How does a binder grip a surface where greasy side chains lie among charged ones? This site on a bacterial DUF493 domain-containing protein mixes leucine, methionine, proline and tyrosine with lysine and arginine, spread over helices, strands and loops. A nanobody (VHH) has to cover the nonpolar parts while leaving polar groups with partners or access to water.

Target sequence: MDGHDPKDLLDFPCHYQFKAIGLADDSFRDGIVAAAGKITPVPEDAIKCSPSGKGTYQSVSLLLTLHNYQQLTDIYAAMRLVAGLKMLL

Starting nanobody: EVQLLESGGGEVQPGGSLRLSCAASGFTFALSILSWYRQAPGKQREWVSVIALPDLTQYAESVKGRFTISRDNAKNTLYLQMSSLRAEDTAVYYCAKFDLRGGDEKYYWGQGTLVTVKP

The predicted pose of the binder on its target:
Amino acid sequence: MDGHDPKDLLDFPCHYQFKAIGLADDSFRDGIVAAAGKITPVPEDAIKCSPSGKGTYQSVSLLLTLHNYQQLTDIYAAMRLVAGLKMLL
Amino acid sequence: EVQLLESGGGEVQPGGSLRLSCAASGFTFALSILSWYRQAPGKQREWVSVIALPDLTQYAESVKGRFTISRDNAKNTLYLQMSSLRAEDTAVYYCAKFDLRGGDEKYYWGQGTLVTVKP
Repeated sequence: MDGHDPKDLLDFPCHYQFKAIGLADDSFRDGIVAAAGKITPVPEDAIKCSPSGKGTYQSVSLLLTLHNYQQLTDIYAAMRLVAGLKMLL
Repeated sequence: EVQLLESGGGEVQPGGSLRLSCAASGFTFALSILSWYRQAPGKQREWVSVIALPDLTQYAESVKGRFTISRDNAKNTLYLQMSSLRAEDTAVYYCAKFDLRGGDEKYYWGQGTLVTVKP
């Protein structure tokens, strides 16, 4: 373990927070939730939304339990495809 | 303490290239979400690019196809390779770390490095 590879540095299962910034509409929020949901359950209490960019955008945060590194990379890959996305953190 | 130290700025002709570096310390670099921002005189700081785990890269529309973000986890260094530079790319460029997992969301900023694209 060389300490420079993210998959060697994370202990699973873990709680991981994803944050997606995109259009301030329900379809973007629902798209982000659906994308993550393809990989792991997204309970309602894992979802937090707030206004961003003077209300033009919203921030959709998902605090999810991940069981392996592949889930982390798969969720990012799915979220990247959601219409209305401006930035993933 | 989180430290972010940018370098590589300078003067370049239109169409030229520069590579910016950001030396980082005081946090687990390989697990971090890292970004570049820029601020032109008299304008608000604007997002340029972000790299998330492991190497998911995203770019502002104005720089897509011209700029490449990357990182070297062994050297704790973030890079921005800029090519096809234009006058509107003139700005102070900032390296930033976004901390999502420490309770309150927080940006940490470097001191900035000046890029000037001469007419």

Every structure and binding outcome here is computed, and none is measured. Residues are numbered sequentially along each chain, with no antibody numbering scheme. Each mutant is made from the running best, initially the starting nanobody, and compared with it.

## I33F

What does an aromatic ring do in CDR1, as in I33F? Predicted affinity decreases. The binder's Ile33 rests against Leu89 on a target strand, whereas the mutant cannot be placed reliably on the target. Phenylalanine is also hydrophobic, so its broad, flat shape is the likelier difficulty.

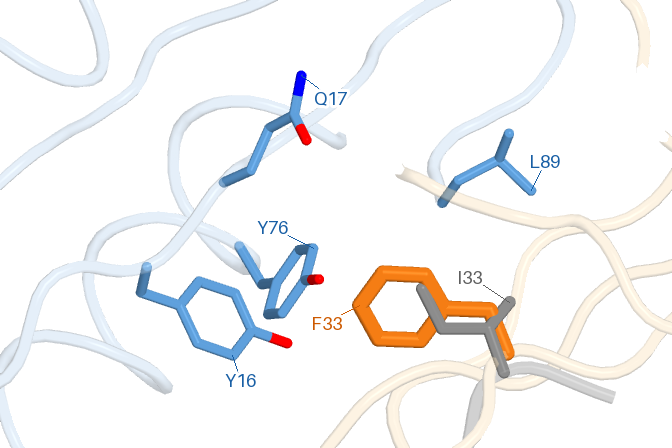
I33F is shown with the old side chain in gray, the new one in orange, and target residues Tyr16, Gln17, Tyr76 and Leu89 in blue. Each close-up shows one of several predicted models, with close polar atoms joined by dashes; some don't hold up in repeat predictions, and the text doesn't count them.

## L53W

How does L53W, in CDR2, fare? It is disfavored by the calculation. The binder's Leu53 nestles among target residues Pro6, Tyr16 and Leu72, and with tryptophan no dependable complex emerges. The double ring may be too large for that space.

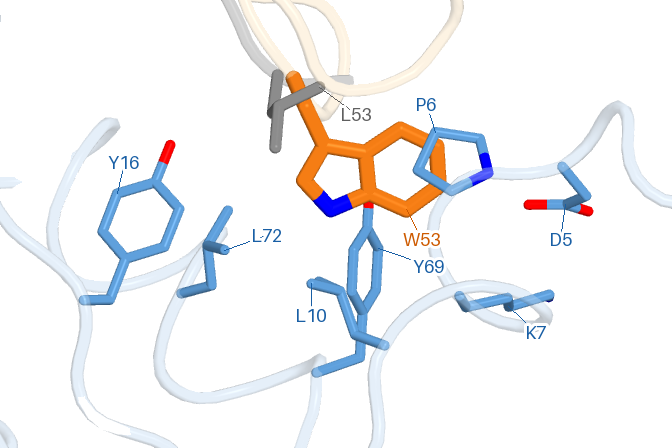
L53W is laid onto the earlier design's pose, near target residues including Pro6, Tyr16 and Leu72.

## Q58S

What follows when Q58S shortens a polar CDR2 side chain? The mutant is a poorer predicted binder. The binder's Gln58 lies against the target's Leu88 and hydrogen-bonds to its backbone, while the serine mutant's position is uncertain. Serine can form hydrogen bonds too, but probably offers too little packing surface.

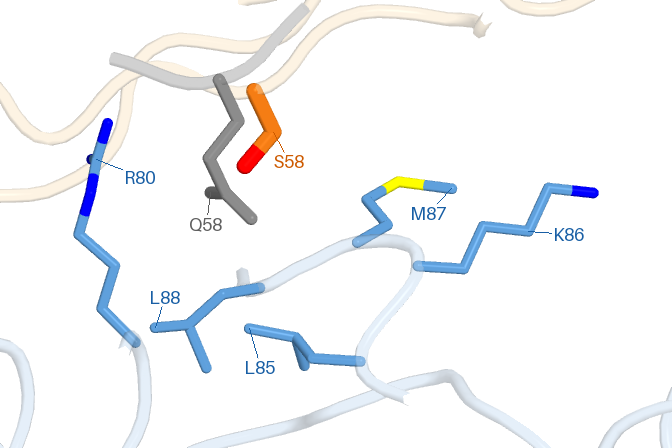
Q58S appears with target residues Arg80, Leu85, Lys86, Met87 and Leu88.

## L31N

Does L31N, a polar substitution of similar size in CDR1, help or hurt? It is expected to give a weaker binder. Leu31 of the nanobody covers the target's Pro6, Leu9 and Leu10, and the mutant has no well-defined binding mode. This nonpolar patch presumably cannot repay an amide for giving up its water.

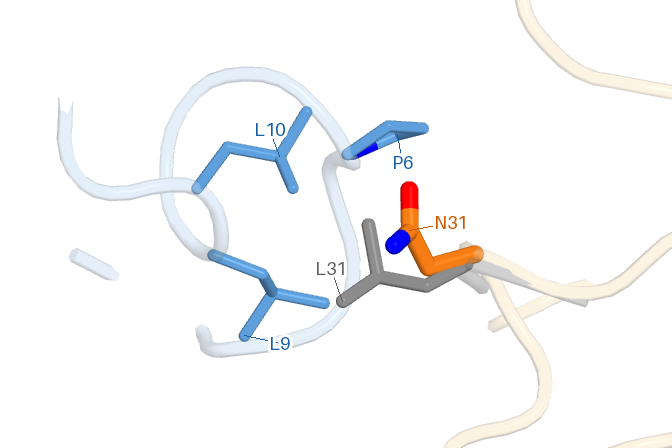
L31N is overlaid on the earlier pose beside the target's Pro6, Leu9 and Leu10.

## A30V

What comes of adding two methyl groups to CDR1 through A30V? The calculation disfavors it. The binder's Ala30 only grazes target residues His4, Pro6 and Leu9, and valine leaves the docking unresolved. A light contact does not always mean spare room, and a branched side chain may crowd this edge.

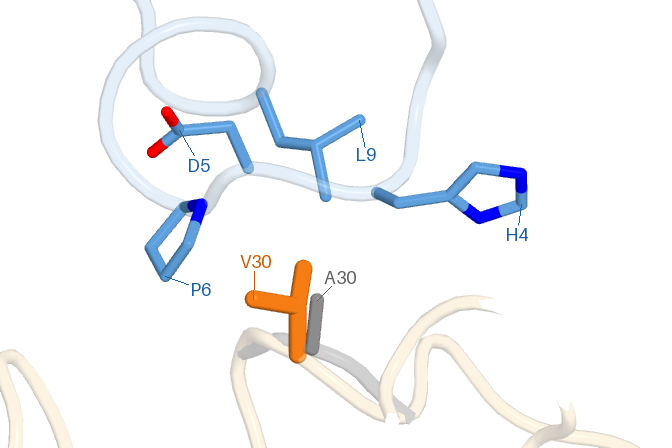
A30V is placed on the earlier pose with the target's His4, Asp5, Pro6 and Leu9.

## T28S

And if T28S removes a methyl group from CDR1? Predicted affinity falls. The binder's Thr28 merely brushes the target's Leu9, yet the mutant yields no trustworthy arrangement. So faint a contact does not explain the result.

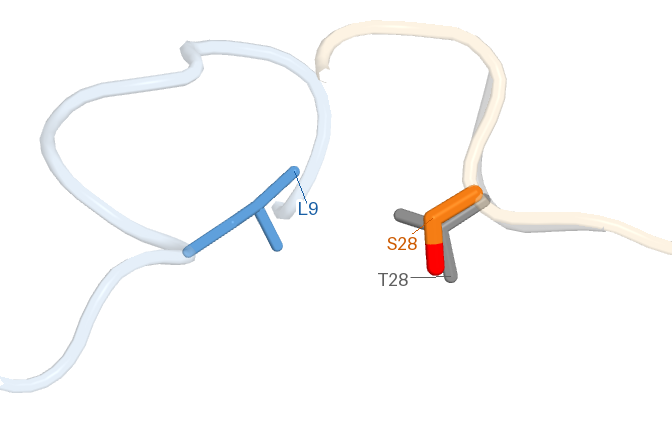
T28S is superimposed on the earlier pose next to the target's Leu9.

## P54A

What happens when P54A removes a proline ring from CDR2? The modelled interface improves, and this mutant becomes the running best. Like the proline, Ala54 sits against the target's helical Thr73, but its backbone also hydrogen-bonds to the target's Tyr69. Nearby, the binder's Leu56 gains contact with the target's Leu88. Proline restricts the backbone and lacks an amide hydrogen, so replacing it may let the loop settle more comfortably.

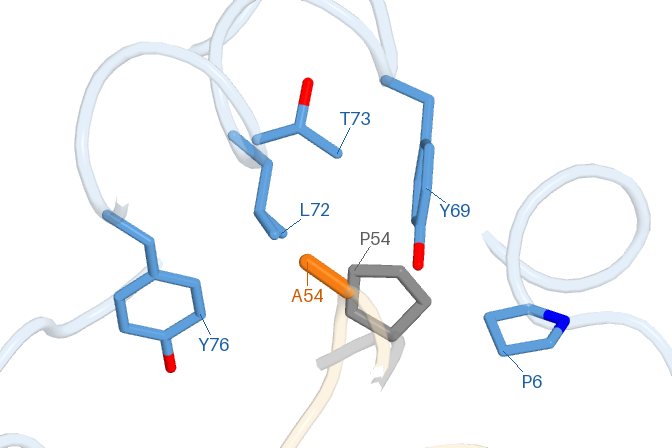
P54A is drawn with target residues including Tyr69, Thr73 and Tyr76.

## A30I

With Ala54 in place, how does A30I fare in CDR1? This mutant is a far poorer predicted binder. The binder's Ala30 now rests on the target's Pro6, and isoleucine gives no convincing complex. Together with the valine result, this suggests little room for a larger, branched residue.

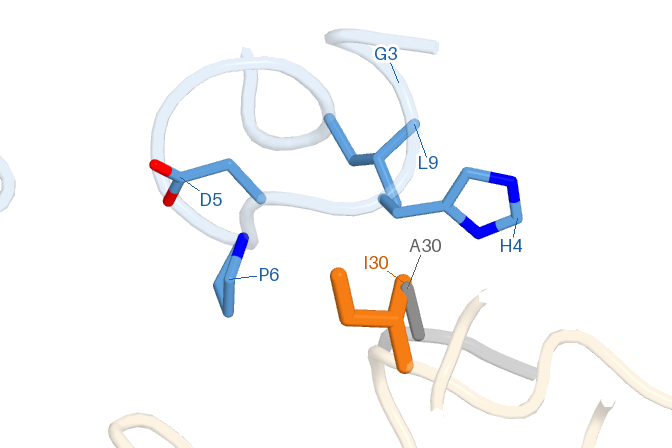
A30I is shown near target residues including His4, Pro6 and Leu9.

## Q58T

What does Q58T, a short, branched alcohol in CDR2, bring? Predicted affinity increases, and the substitution joins P54A in the running best. Thr58 keeps both the packing against the target's Leu88 and the hydrogen bond to its backbone, and adds contact with neighboring Met87. Threonine plausibly suits this strand because it carries a hydroxyl and a methyl close together.

Other contacts shift too. The binder's Trp47 and Ala52 gain the target's Lys86 and Leu89, respectively, while its Leu53 leaves the target's Pro6 and its Ala54 loses the bond to the target's Tyr69.

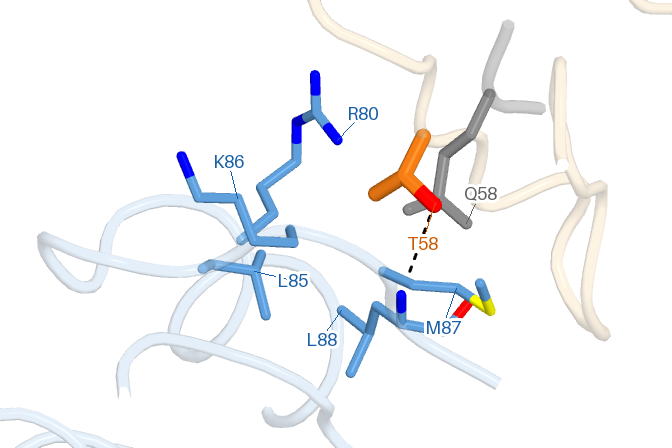
Q58T appears alongside target residues including Lys86, Met87 and Leu88.

## L53P

How does CDR2 respond to a proline introduced by L53P? The calculation strongly disfavors it. Leu53 of the running best touches the target's Tyr16 and Leu72, whereas the mutant finds no reliable placement. Proline may lack the reach for these residues, and it could also distort the loop.

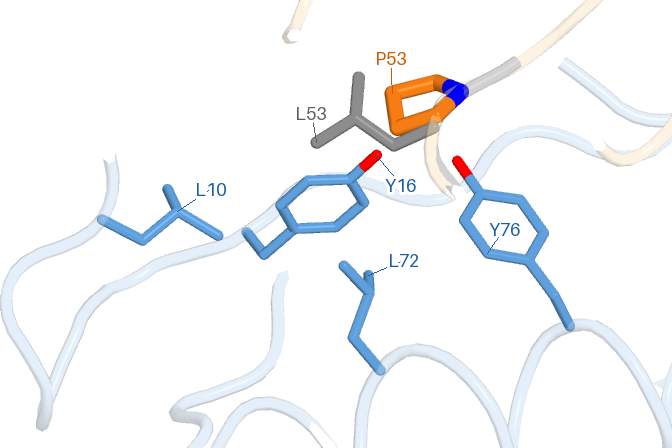
L53P is pictured with the target's Leu10, Tyr16, Leu72 and Tyr76.

## A52W

What if A52W puts the largest side chain into CDR2? A much weaker binder is expected. The nanobody's Ala52 fits against the target's helical Tyr76 and strand residue Leu89, and with tryptophan the binding geometry is uncertain. Where a methyl already reaches both, an indole probably holds the proteins apart.

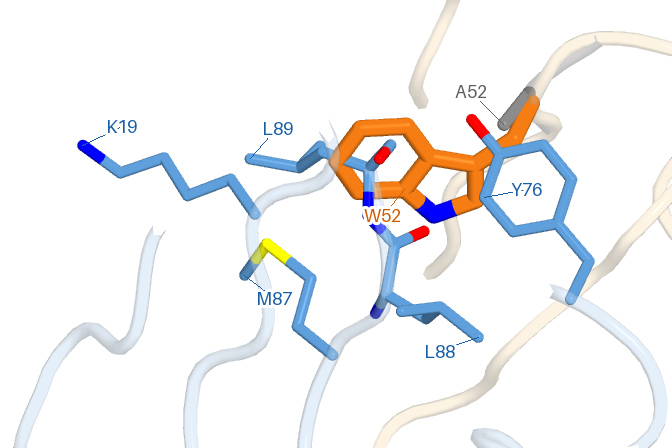
A52W is laid onto the earlier pose among target residues including Tyr76, Leu88 and Leu89.

## V50Y

Which way does V50Y, at the start of CDR2, move the prediction? Computed affinity drops sharply. The binder's Val50 meets the target's Leu89, but the tyrosine mutant has no credible docked position. Binder residues Ile33 and Ala52 contact the same leucine, so a ring may overfill a shared space.

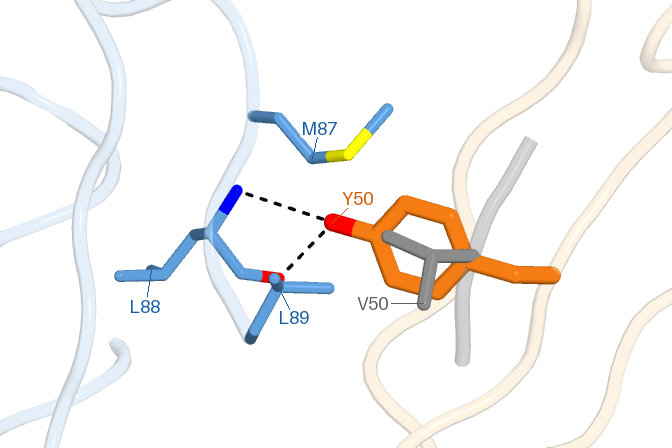
V50Y is shown beside the target's Met87, Leu88 and Leu89.

## L53Y

How does a single aromatic ring compare with leucine in L53Y? The mutant is a much poorer predicted binder. Leucine's contacts with the target's Tyr16 and Leu72 give way to an unresolved complex. With tryptophan, proline and tyrosine all disfavored, this CDR2 position seems to suit a flexible aliphatic chain of moderate size.

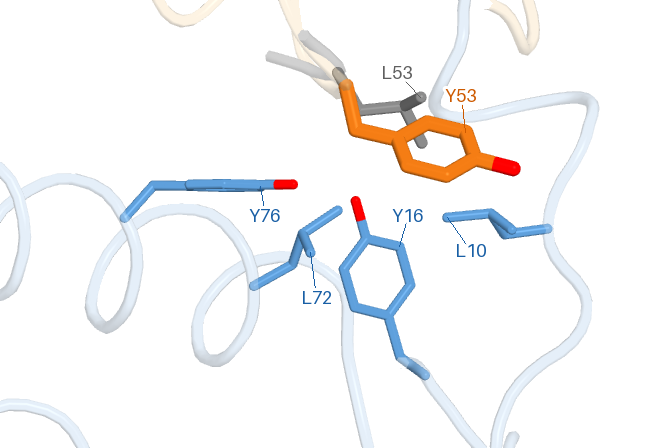
L53Y appears with the target's Leu10, Tyr16, Leu72 and Tyr76.

## Y59H

What does exchanging rings through Y59H do in CDR2? Predicted affinity is about the same, and the running best keeps Tyr59. Either side chain only skims the target's Lys86, which may be why the exchange matters little. The binder's Thr58 loses its packing against the target's Leu88 without evident cost.

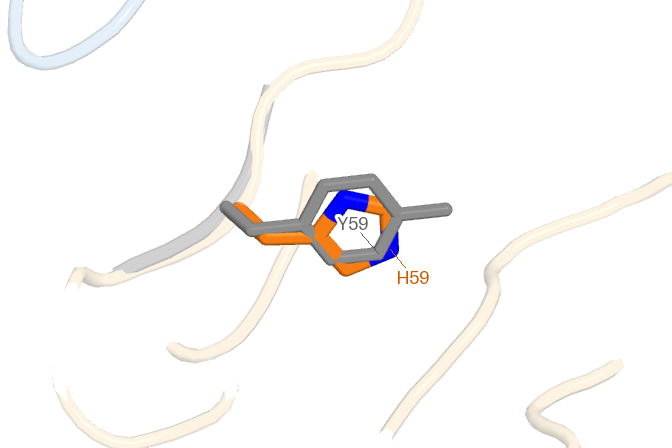
Y59H is shown with no target residue close enough to be drawn.

## I33M

How does an unbranched chain fare in CDR1 with I33M? The modelled interface deteriorates greatly. Met33 still touches the target's Leu89, as isoleucine does, but the binder's Thr58 loses both its packing against the target's Leu88 and its hydrogen bond to that backbone. As the phenylalanine mutant also suggests, isoleucine's shape may help seat the nanobody, with consequences beyond its own contact.

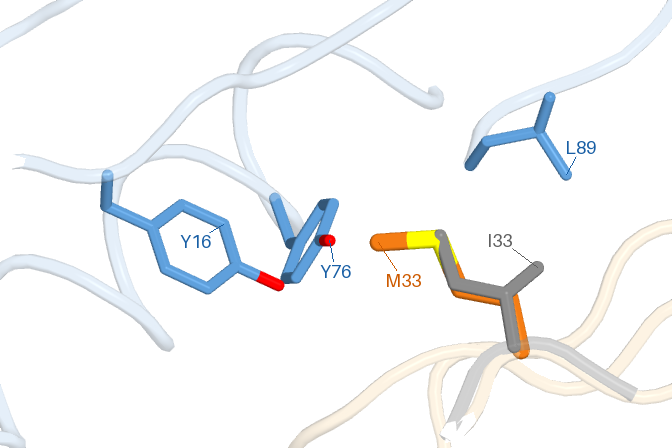
I33M is drawn with the target's Tyr16, Tyr76 and Leu89.

## V50D

What is the effect of a negative charge in CDR2, from V50D? It is heavily disfavored by the calculation. Valine offers the target's Leu89 a nonpolar partner, and the aspartate mutant cannot be positioned with confidence. Burying a carboxylate against leucine is likely costly, so polarity appears to matter here as well as size.

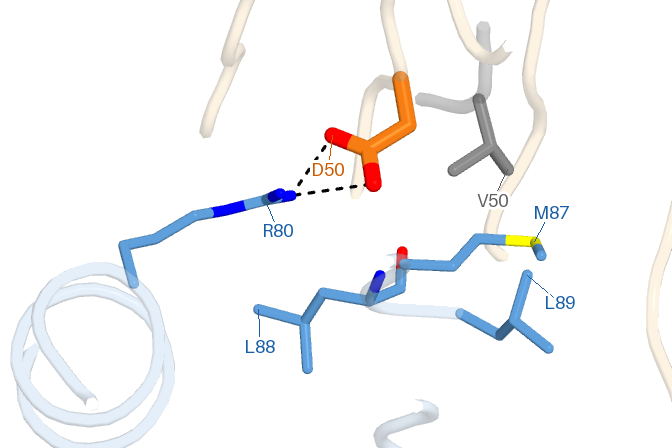
V50D is pictured near the target's Arg80, Met87, Leu88 and Leu89.

## T58S

What happens when T58S keeps the hydroxyl but drops the methyl? Predicted affinity decreases. Ser58 retains the hydrogen bond to the target's Leu88 backbone and the contact with Met87, but no longer packs against Leu88. The binder's Val50 gains the target's Met87, while its Trp47 and Glu105 lose packing against the target's Lys86 and Lys19, respectively. The methyl seems to support a fit that the hydroxyl alone cannot.

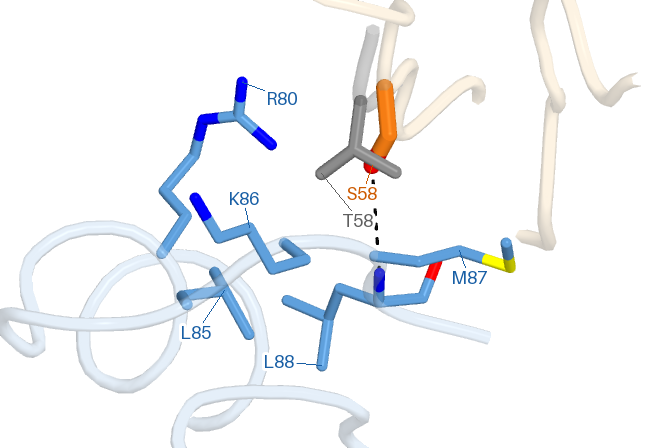
T58S is shown with target residues including Lys86, Met87 and Leu88.

## T58I

And when T58I keeps the branch but drops the hydroxyl? This mutant is expected to be a far weaker binder. Ile58 touches the target's Leu88, but has no side-chain donor for its backbone and loses contact with Met87. The binder's Trp47 parts from the target's Lys86, and its Val50 and Ala52 from the target's Leu89.

Binder residue Leu53 regains the target's Pro6, and Ala54 its bond to the target's Tyr69, without making up the difference. The hydrogen bond from position 58 probably helps hold CDR2 against the strand.

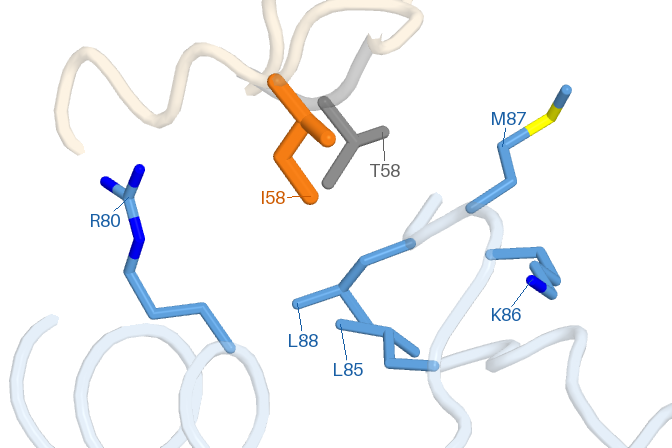
T58I appears beside target residues including Lys86, Met87 and Leu88.

## L56I

What does moving a branch point through L56I do in CDR2? The calculation favors it, and the mutant becomes the running best. The binder's Leu56 contacts the target's Tyr76, Arg80 and Leu88, while Ile56 keeps Tyr76 and Leu88 and gives up Arg80. Branching nearer the backbone may steady the loop, though the contacts alone do not explain the gain.

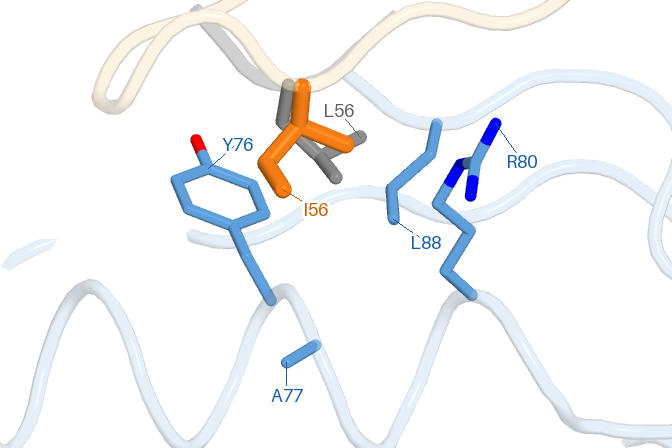
L56I is drawn with the target's Tyr76, Ala77, Arg80 and Leu88.

## What this target wants

The best design overall carries P54A, L56I and Q58T, all in CDR2, and is a far better predicted binder than the start.

Final nanobody: EVQLLESGGGEVQPGGSLRLSCAASGFTFALSILSWYRQAPGKQREWVSVIALADITTYAESVKGRFTISRDNAKNTLYLQMSSLRAEDTAVYYCAKFDLRGGDEKYYWGQGTLVTVKP

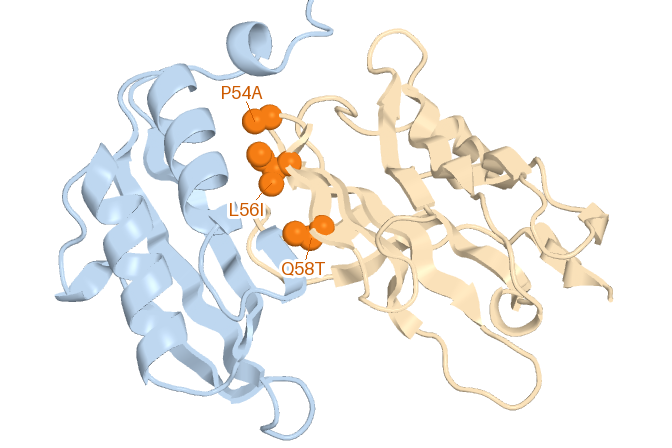
The whole final complex shows the target in pale blue, the binder in pale orange, and the side chains that differ from the start as orange spheres.

The predictions favor a closely fitted aliphatic surface. Binder residues Ile33, Val50 and Ala52 gather around the target's Leu89, and the binder's Leu31 covers the target's Pro6, Leu9 and Leu10. Leucine is preferred at binder position 53, against the target's Tyr16 and Leu72, and isoleucine at 56, against its Tyr76 and Leu88. Alanine is favored at binder positions 30, 52 and 54. At 58, threonine does best of the residues tried, combining packing with a hydrogen bond to the target's Leu88 backbone.

Polar contacts complete the modelled interface: the binder's Thr57 backbone bonds to the target's Arg80, its Asn73 bonds to the target's His4 backbone, and its Glu105 forms a salt bridge with the target's Lys19. Binder residues Trp47, Ala74, Phe98 and Leu100 add packing. None of these positions is varied here, so their preferences remain untested.

On the binder, the predictions argue against aromatic bulk at 33, 50, 52 and 53, larger branched residues at 30, an amide at 31 and a negative charge at 50. They also disfavor methionine at 33, proline at 53 or 54, serine at 28, and giving up either the hydroxyl or the methyl of Thr58.